# Reshaping a minibinder for a Terrisporobacter oxidoreductase subunit

The starting design is a 67-residue minibinder that lays two helices and their connecting loop against a mostly helical face of Terrisporobacter NAD(P)H-dependent oxidoreductase subunit E.

Target, possibly a single domain: MNNFFDEKQELFDRLDNVISTLPANPSSLMDILFEAQNIFGYLPQEVQSHIAKKLNMAPVEVYGVVSFYKSFSTVPTV

Starting binder: SNMTLKELLQKIMREVWLEYFAKFREKWPEPIEDPDHPDYDEYLGDFAAMLAAMPERVIERLAEALQ

Predicted starting complex, target first:
């Protein structure tokens, strides 16, 4: 039974729908991060790497933004 | 006008990010992902300095919007 895997895939599908409505470049980073935070509840490395790829950014650049602003969390809060 | 304070802040953060990251990419057109690259520390240092400068700019824009 792969319920956890199915739930994670559903969240990534939702994220991809959001990304598809925005320019595929770094200008979309902040909007995408806020929506990803709403969808996942936090921003794990896997989500950050996915966003970096979609926006043609390095993962370290996305991580820098996520770690700098208190509105984002890299660990589950509940 | 039904924009919440949260929505206004998010809009301003988007605008400041675009302004600052565009300038960062003028100096660093390509990301440096290899930690052994001779410019790696300068690249990361410049990125960190950019992020550190952004909050004051966000506050300035927020103040302008609320006048």
């Amino acid at each position: 039974m792969n319920n956890f895997f199915d739930e994670k895939q559903e969240l990534f599908d939702r994220l991809d729908n959001v990304i598809s409505t925005l320019p595929a470049n770094p200008s979309s980073l902040m909007d995408i991060l806020f929506e990803a935070q709403n969808i996942f509840g936090y921003l794990p490395q896997e989500v950050q790497s996915h966003i970096a790829k979609k926006l043609n950014m390095a993962p370290v650049e996305v991580y820098g933004v996520v770690s700098f602003y208190k509105s984002f969390s890299t660990v589950p809060t509940v | 006008s039904n924009m919440t304070l949260k929505e206004l802040l998010q809009k301003i953060m988007r605008e400041v990010w675009l302004e600052y990251f565009a300038k960062f990419r003028e100096k660093w057109p390509e990301p440096i992902e290899d930690p052994d690259h001779p410019d790696y520390d300068e690249y990361l240092g410049d990125f960190a300095a950019m992020l550190a400068a952004m909050p004051e700019r966000v506050i300035e824009r927020l103040a302008e919007a609320l006048q």

On the binder's first helix, M13 and W17 cover a hydrophobic patch around target M30, while R14 forms a salt bridge with target D31. The loop crosses target A58, and the second helix runs from target V60 and E61 toward F68.

All structures here are predicted, and every verdict on binding is computed from their interfaces rather than measured. Each round makes replacements in the template, the best design so far, and is judged against it.

## Y43->E and M54->Q

What follows from making the second helix more polar?

Prediction: Y43->E with M54->Q is predicted to impair binding severely. Binder Y43 lies against target E61 and hydrogen-bonds to it, whereas glutamate puts like charges side by side. Repulsion may outweigh the new hydrogen bond from binder Q54 to target Y69, though neither replacement is tested alone.

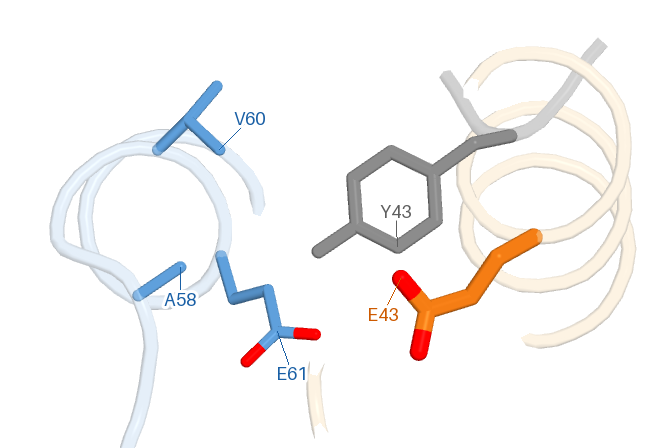
Y43->E, with the old side chain gray, the new one orange, and target A58, V60 and E61 blue. Dashes in these pictures mark polar contacts in a single prediction; a bond that most other predictions lack is treated as absent in the text.

## R14->H

How does histidine compare with arginine at binder position 14?

Prediction: R14->H is predicted to be neutral. The salt bridge to target D31 disappears, and histidine only grazes target S27, M30 and D31, so the bridge seems dispensable. Neutral replacements are not carried forward.

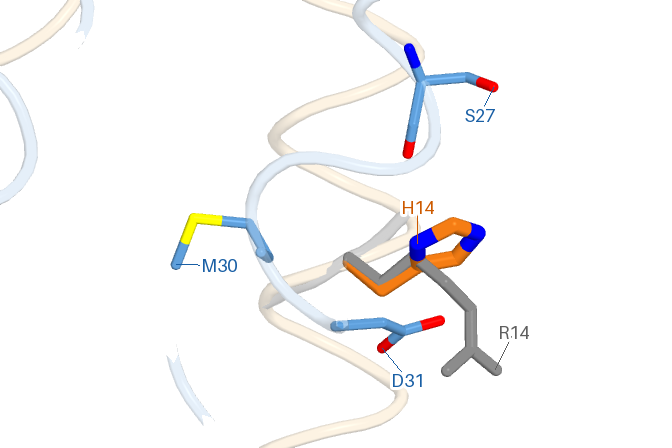
R14->H beside target S27, M30 and D31.

## R14->F and P31->F

What do phenylalanines do in the first helix and loop?

Prediction: R14->F with P31->F is predicted to be strongly deleterious. In the template, these positions meet target D31 and A58, respectively. The variant cannot be placed reliably on the target, so contacts offer no explanation.

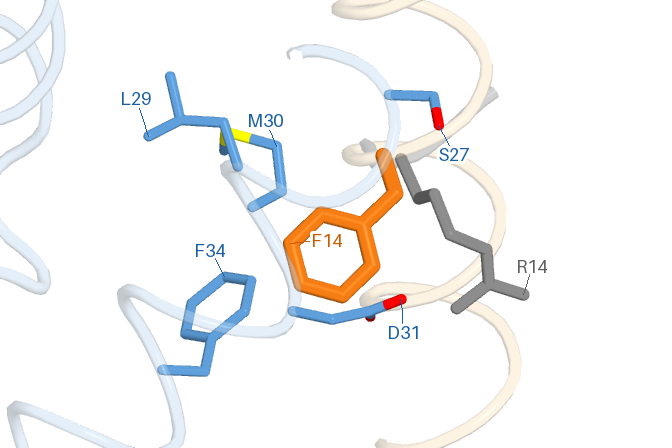
R14->F overlaid on the template's pose, near target S27, M30, D31 and F34.

## R14->Q and F21->Y

What if the first helix takes an amide and a phenol?

Prediction: Together, R14->Q and F21->Y are predicted to be neutral. Binder Q14 trades the salt bridge for a hydrogen bond to target D31's backbone and contact with M30. Binder Y21 keeps target P26 but leaves M57 and E61. The binder shifts, and gains at target F68 and F72 may offset losses at A58 and E61.

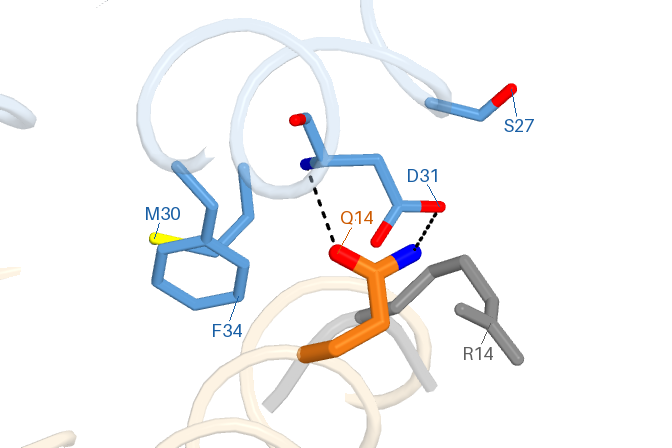
R14->Q among target S27, M30, D31 and F34.

## P55->K

How does the second helix respond to lysine in place of proline?

Prediction: P55->K is predicted to improve binding and enters the template. Both side chains rest on target F68, but neighbouring binder M54 now settles against target Y69. Proline cannot donate a backbone hydrogen bond, so removing it plausibly allows a more regular helix.

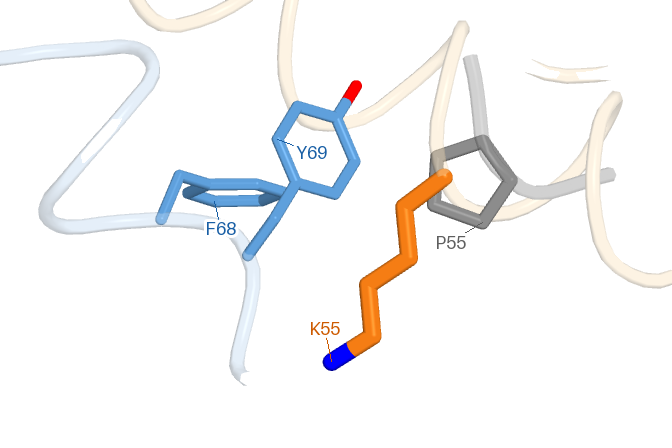
P55->K next to target F68 and Y69.

## R14->N and P31->L

What comes of pairing a short amide with a loop leucine?

Prediction: R14->N with P31->L is predicted to be deleterious. Binder N14 meets target M30 instead of pairing with D31, while binder L31 adds target M57 to its A58 contact. Since earlier variants tolerate losing the salt bridge, a looser loop without proline is a possible cause.

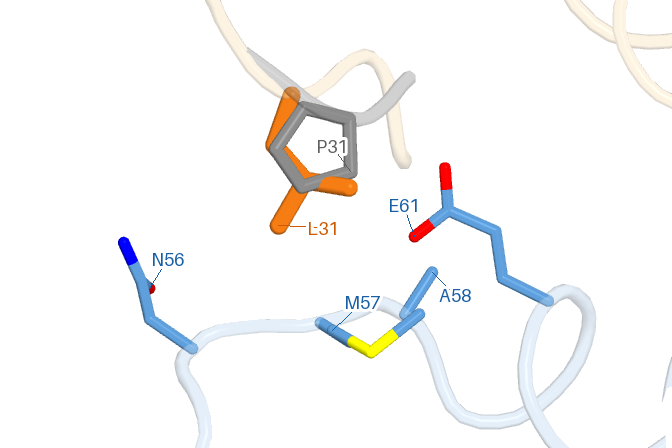
P31->L near target N56, M57, A58 and E61.

## T4->S

Does a methyl group near the binder's amino terminus matter?

Prediction: T4->S is predicted to be neutral. Neither threonine nor serine keeps steady contact with the target from this loop, and both offer a similar hydroxyl.

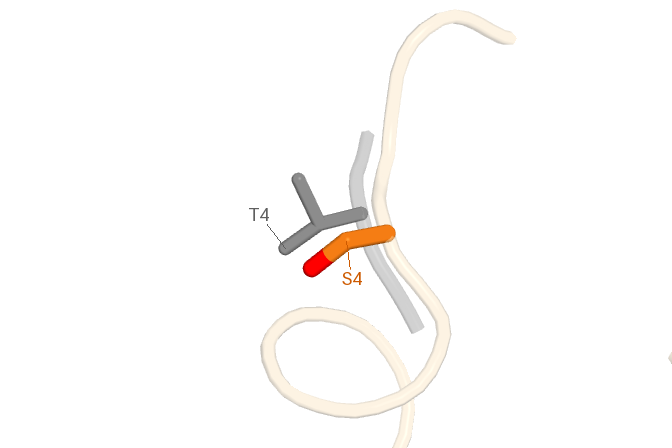
T4->S, with no target residue near enough to show.

## G45->E

What happens when a glycine in the second helix becomes glutamate?

Prediction: G45->E is predicted to leave binding essentially unchanged. Glutamate generally suits helices better than glycine, but neither residue engages the target consistently here.

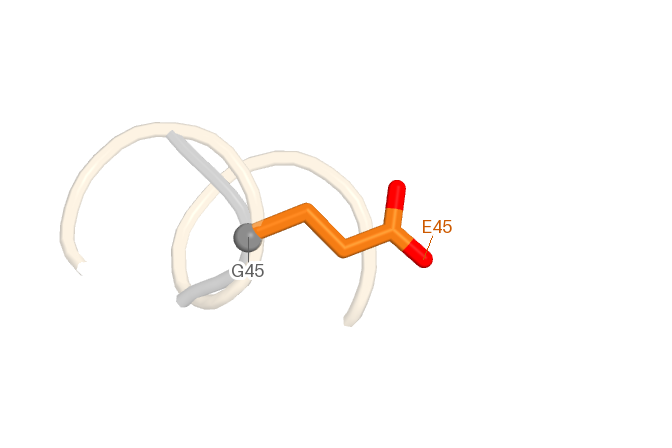
G45->E, with no target residue in drawing range.

## F21->N

How does a small amide compare with the ring at binder position 21?

Prediction: F21->N is predicted to be beneficial and joins the template. Phenylalanine leans on target P26 and M57, whereas asparagine only brushes P26 and S27. Binder P31 now reaches target M57, binder F47 meets target V65, and binder M54 leaves target Y69 to take over target F68 from binder L51. Removing bulk may let the surrounding interface settle.

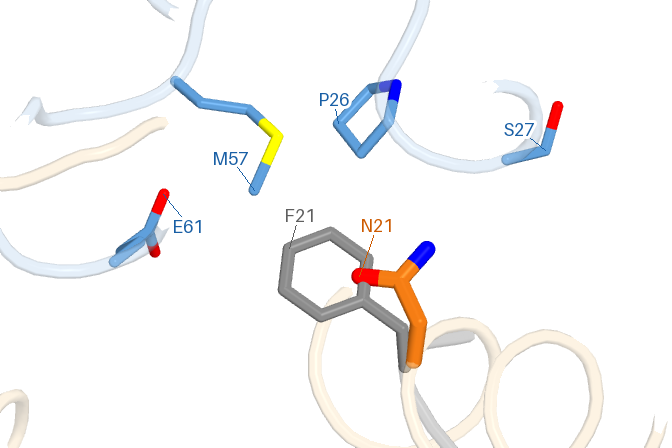
F21->N beside target P26, S27, M57 and E61.

## L51->S

What is the effect of serine on the second helix's binding face?

Prediction: L51->S is predicted to be neutral. Leucine sits against target G64 and V65, while serine merely skims G64 and F68. That hydrophobic packing apparently contributes little in this template.

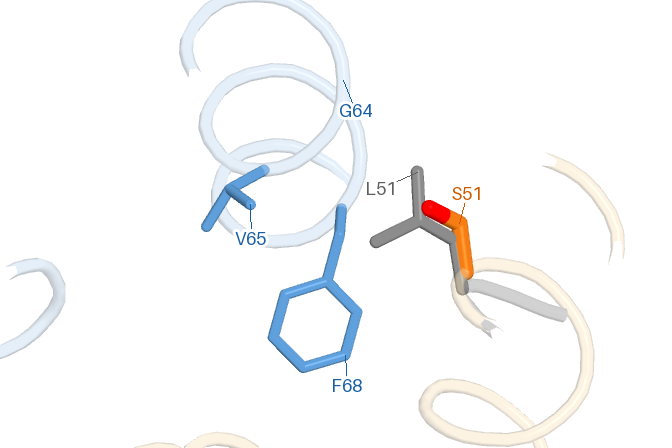
L51->S facing target G64, V65 and F68.

## L9->Y and F47->K

What if one helix gains a ring and the other trades one for lysine?

Prediction: L9->Y with F47->K is predicted to impair binding greatly. Binder L9 grazes target F72, whereas tyrosine reaches target F34 and hydrogen-bonds to S71. Binder position 47 exchanges packing against target E61 and V65 for a salt bridge to E61. Contacts also rearrange elsewhere, with binder K55 losing target F72, but none clearly explains so large a drop.

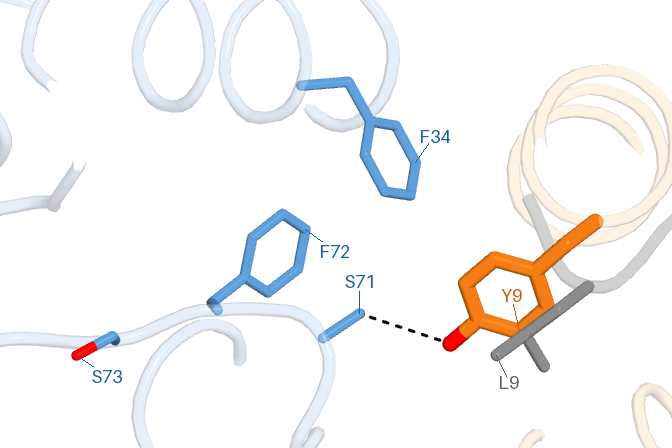
L9->Y near target F34, S71 and F72.

## M13->Y and N21->L

How do larger side chains fare along the first helix?

Prediction: M13->Y with N21->L is predicted to be highly deleterious. Binder M13 nestles among target M30, F34, Y69 and F72, of which tyrosine retains only F34 and Y69. Binder L21 presses on target P26 and S27, and binder P31 loses target M57 and A58. Added bulk at either position could disturb the fit.

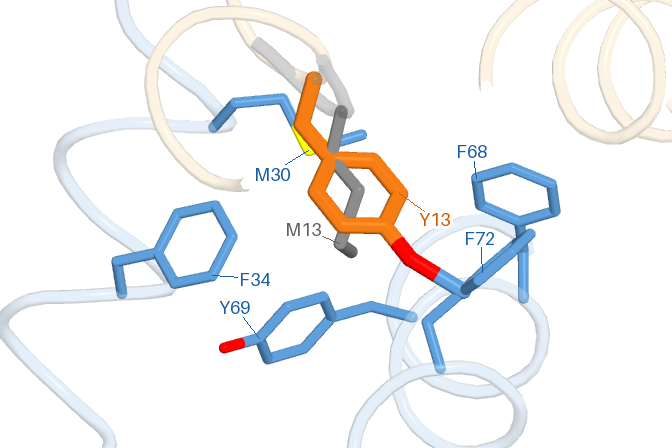
M13->Y amid target M30, F34, F68, Y69 and F72.

## R14->A and E33->W

What results from trimming the arginine and enlarging a loop residue?

Prediction: R14->A with E33->W is predicted to be neutral. Alanine gives up target D31 and touches M30. Tryptophan extends glutamate's contact with target A58 to M57, while binder P31 loses both, suggesting that one loop residue stands in for another.

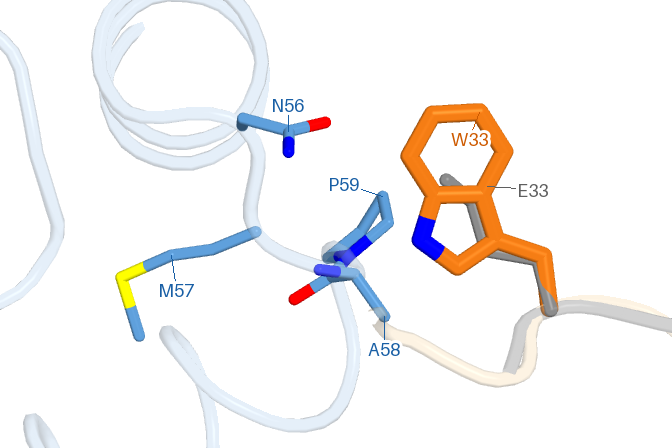
E33->W alongside target N56, M57, A58 and P59.

## N21->H

Does it matter whether binder position 21 holds an amide or an imidazole?

Prediction: N21->H is predicted to impair binding sharply. Histidine sits more firmly on target P26 than asparagine does, but binder M54 loses target F68, and binder K55 and V58 lose target F72. The ring may tilt the binder at the second helix's expense.

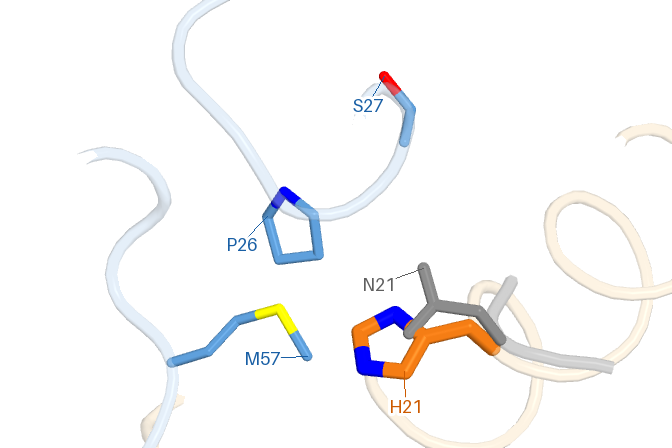
N21->H by target P26, S27 and M57.

## K11->A and F47->D

How does a more negatively charged binder fare?

Prediction: K11->A with F47->D is predicted to improve binding, and both enter the template. Binder position 11 has no lasting target contact either way. Binder F47 lies against target E61 and V65, while aspartate scarcely reaches V60 and E61. These contacts do not explain the gain, and neither replacement can be credited alone.

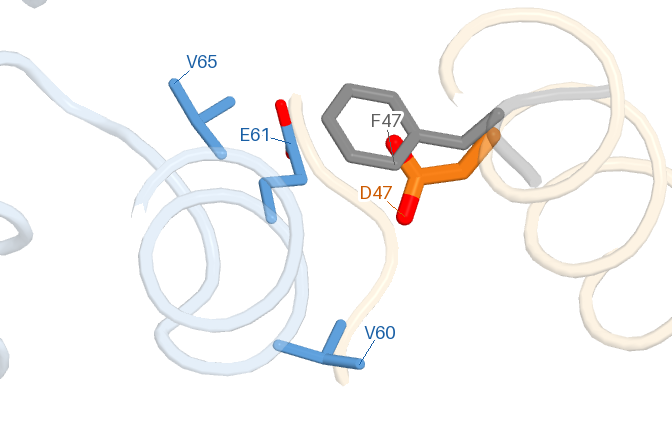
F47->D opposite target V60, E61 and V65.

## D47->R

What does reversing the charge at binder position 47 do?

Prediction: D47->R is predicted to be deleterious. Like aspartate, arginine only skims target V60 and E61, and it forms no salt bridge. Binder E30 loses its hydrogen bond to target N56, and binder P31 moves from target N56 and M57 to E61. This loop rearrangement may account for the cost.

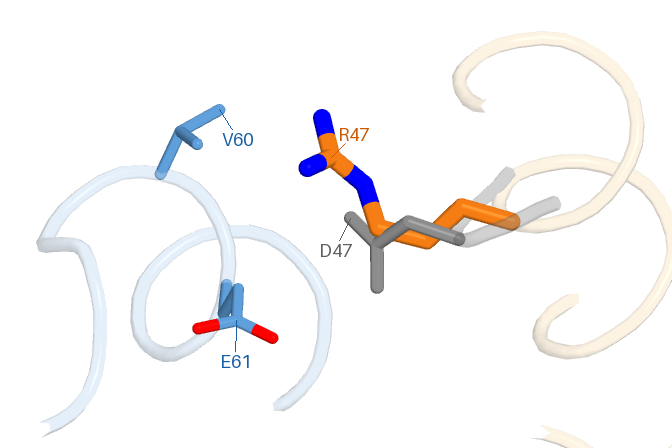
D47->R near target V60 and E61.

## W17->Y

How does tyrosine compare with the first helix's central tryptophan?

Prediction: W17->Y is predicted to be neutral. Tyrosine preserves the hydrogen bond to target P26's backbone and the packing against P26, L29, M30 and V65, exchanging M57 for S27. Although binder M13 loses target M30, either aromatic hydrogen-bond donor appears to serve.

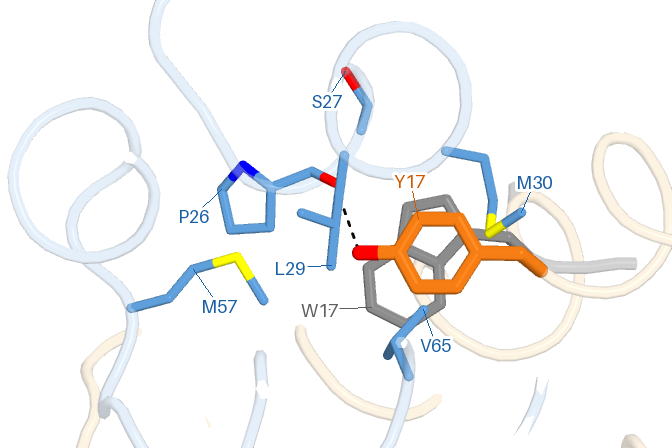
W17->Y among target P26, S27, L29, M30, M57 and V65.

## N21->F

What happens if phenylalanine returns to position 21 in the current template?

Prediction: N21->F is predicted to impair binding. The ring keeps target P26 and regains M57, but binder R25 loses target P26, and binder E30 and P31 lose target N56. Binder K55 gains a hydrogen bond to target S71, yet bulk here again seems to hinder neighbouring contacts.

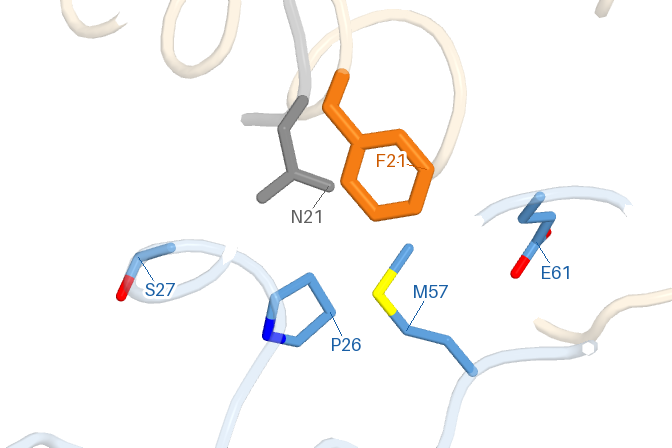
N21->F beside target P26, S27, M57 and E61.

## R14->A and M54->W

What follows from alanine on the first helix and tryptophan on the second?

Prediction: R14->A with M54->W is predicted to be strongly deleterious. Alanine drops the salt bridge to target D31. Tryptophan spreads beyond methionine's contact with target F68 onto M30 and V65, while binder M13 loses target F72 and binder W17 loses target P26 and M57. Because R14->A appears in an earlier neutral pair, crowding by tryptophan is the likelier cause, though it is not isolated.

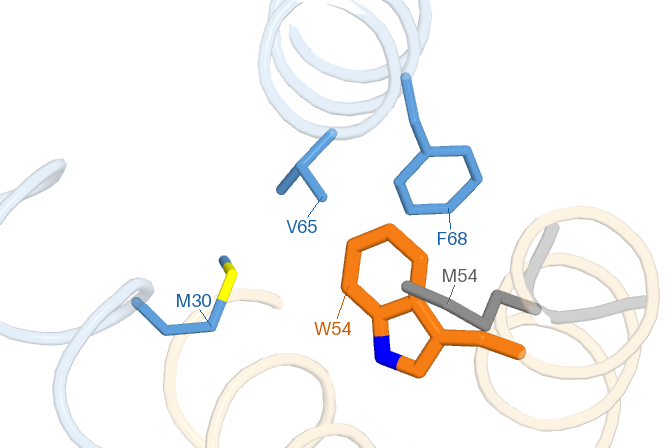
M54->W against target M30, V65 and F68.

## The final design and what the target wants

The best design carries K11->A, F21->N, F47->D and P55->K, and is predicted to bind far better than the start, with a confidently modelled interface.

Final binder: SNMTLKELLQAIMREVWLEYNAKFREKWPEPIEDPDHPDYDEYLGDDAAMLAAMKERVIERLAEALQ

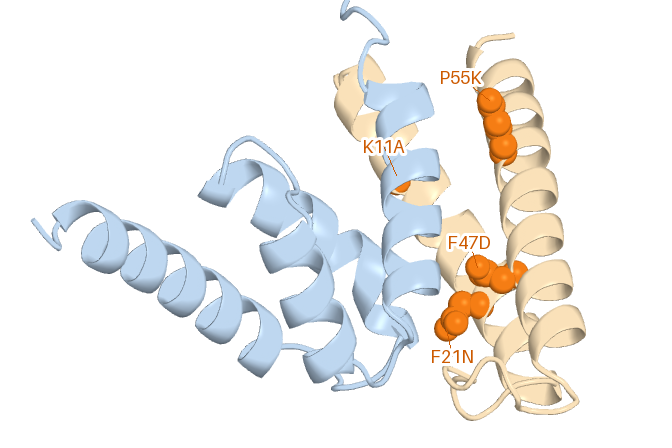
The final complex, with the target pale blue, the binder pale orange and side chains changed from the start as orange spheres.

The predictions favor a hydrophobic core on the binder's first helix. Flexible M13 fits among target M30, F34, F68, Y69 and F72, while tryptophan or tyrosine at binder position 17 covers target L29, M30 and V65 and hydrogen-bonds to P26's backbone. Binder L9, M54, V58 and I59 extend the nonpolar cover around target F68 and F72.

Around that core, they favor small, polar asparagine at binder position 21, lysine over proline at 55, and aspartate at 47, introduced together with alanine at 11. They also support keeping binder P31 against target N56, M57 and A58, and binder Y43 hydrogen-bonded to target E61. Binder R14 and L51 appear more forgiving.

The predictions argue against rings at binder position 21 and positive charge at 47, despite nearby target E61. Less certainly, since the evidence comes from paired replacements, they disfavor an acid at binder position 43, replacing proline at 31, and bulky aromatics at 9, 13 or 54.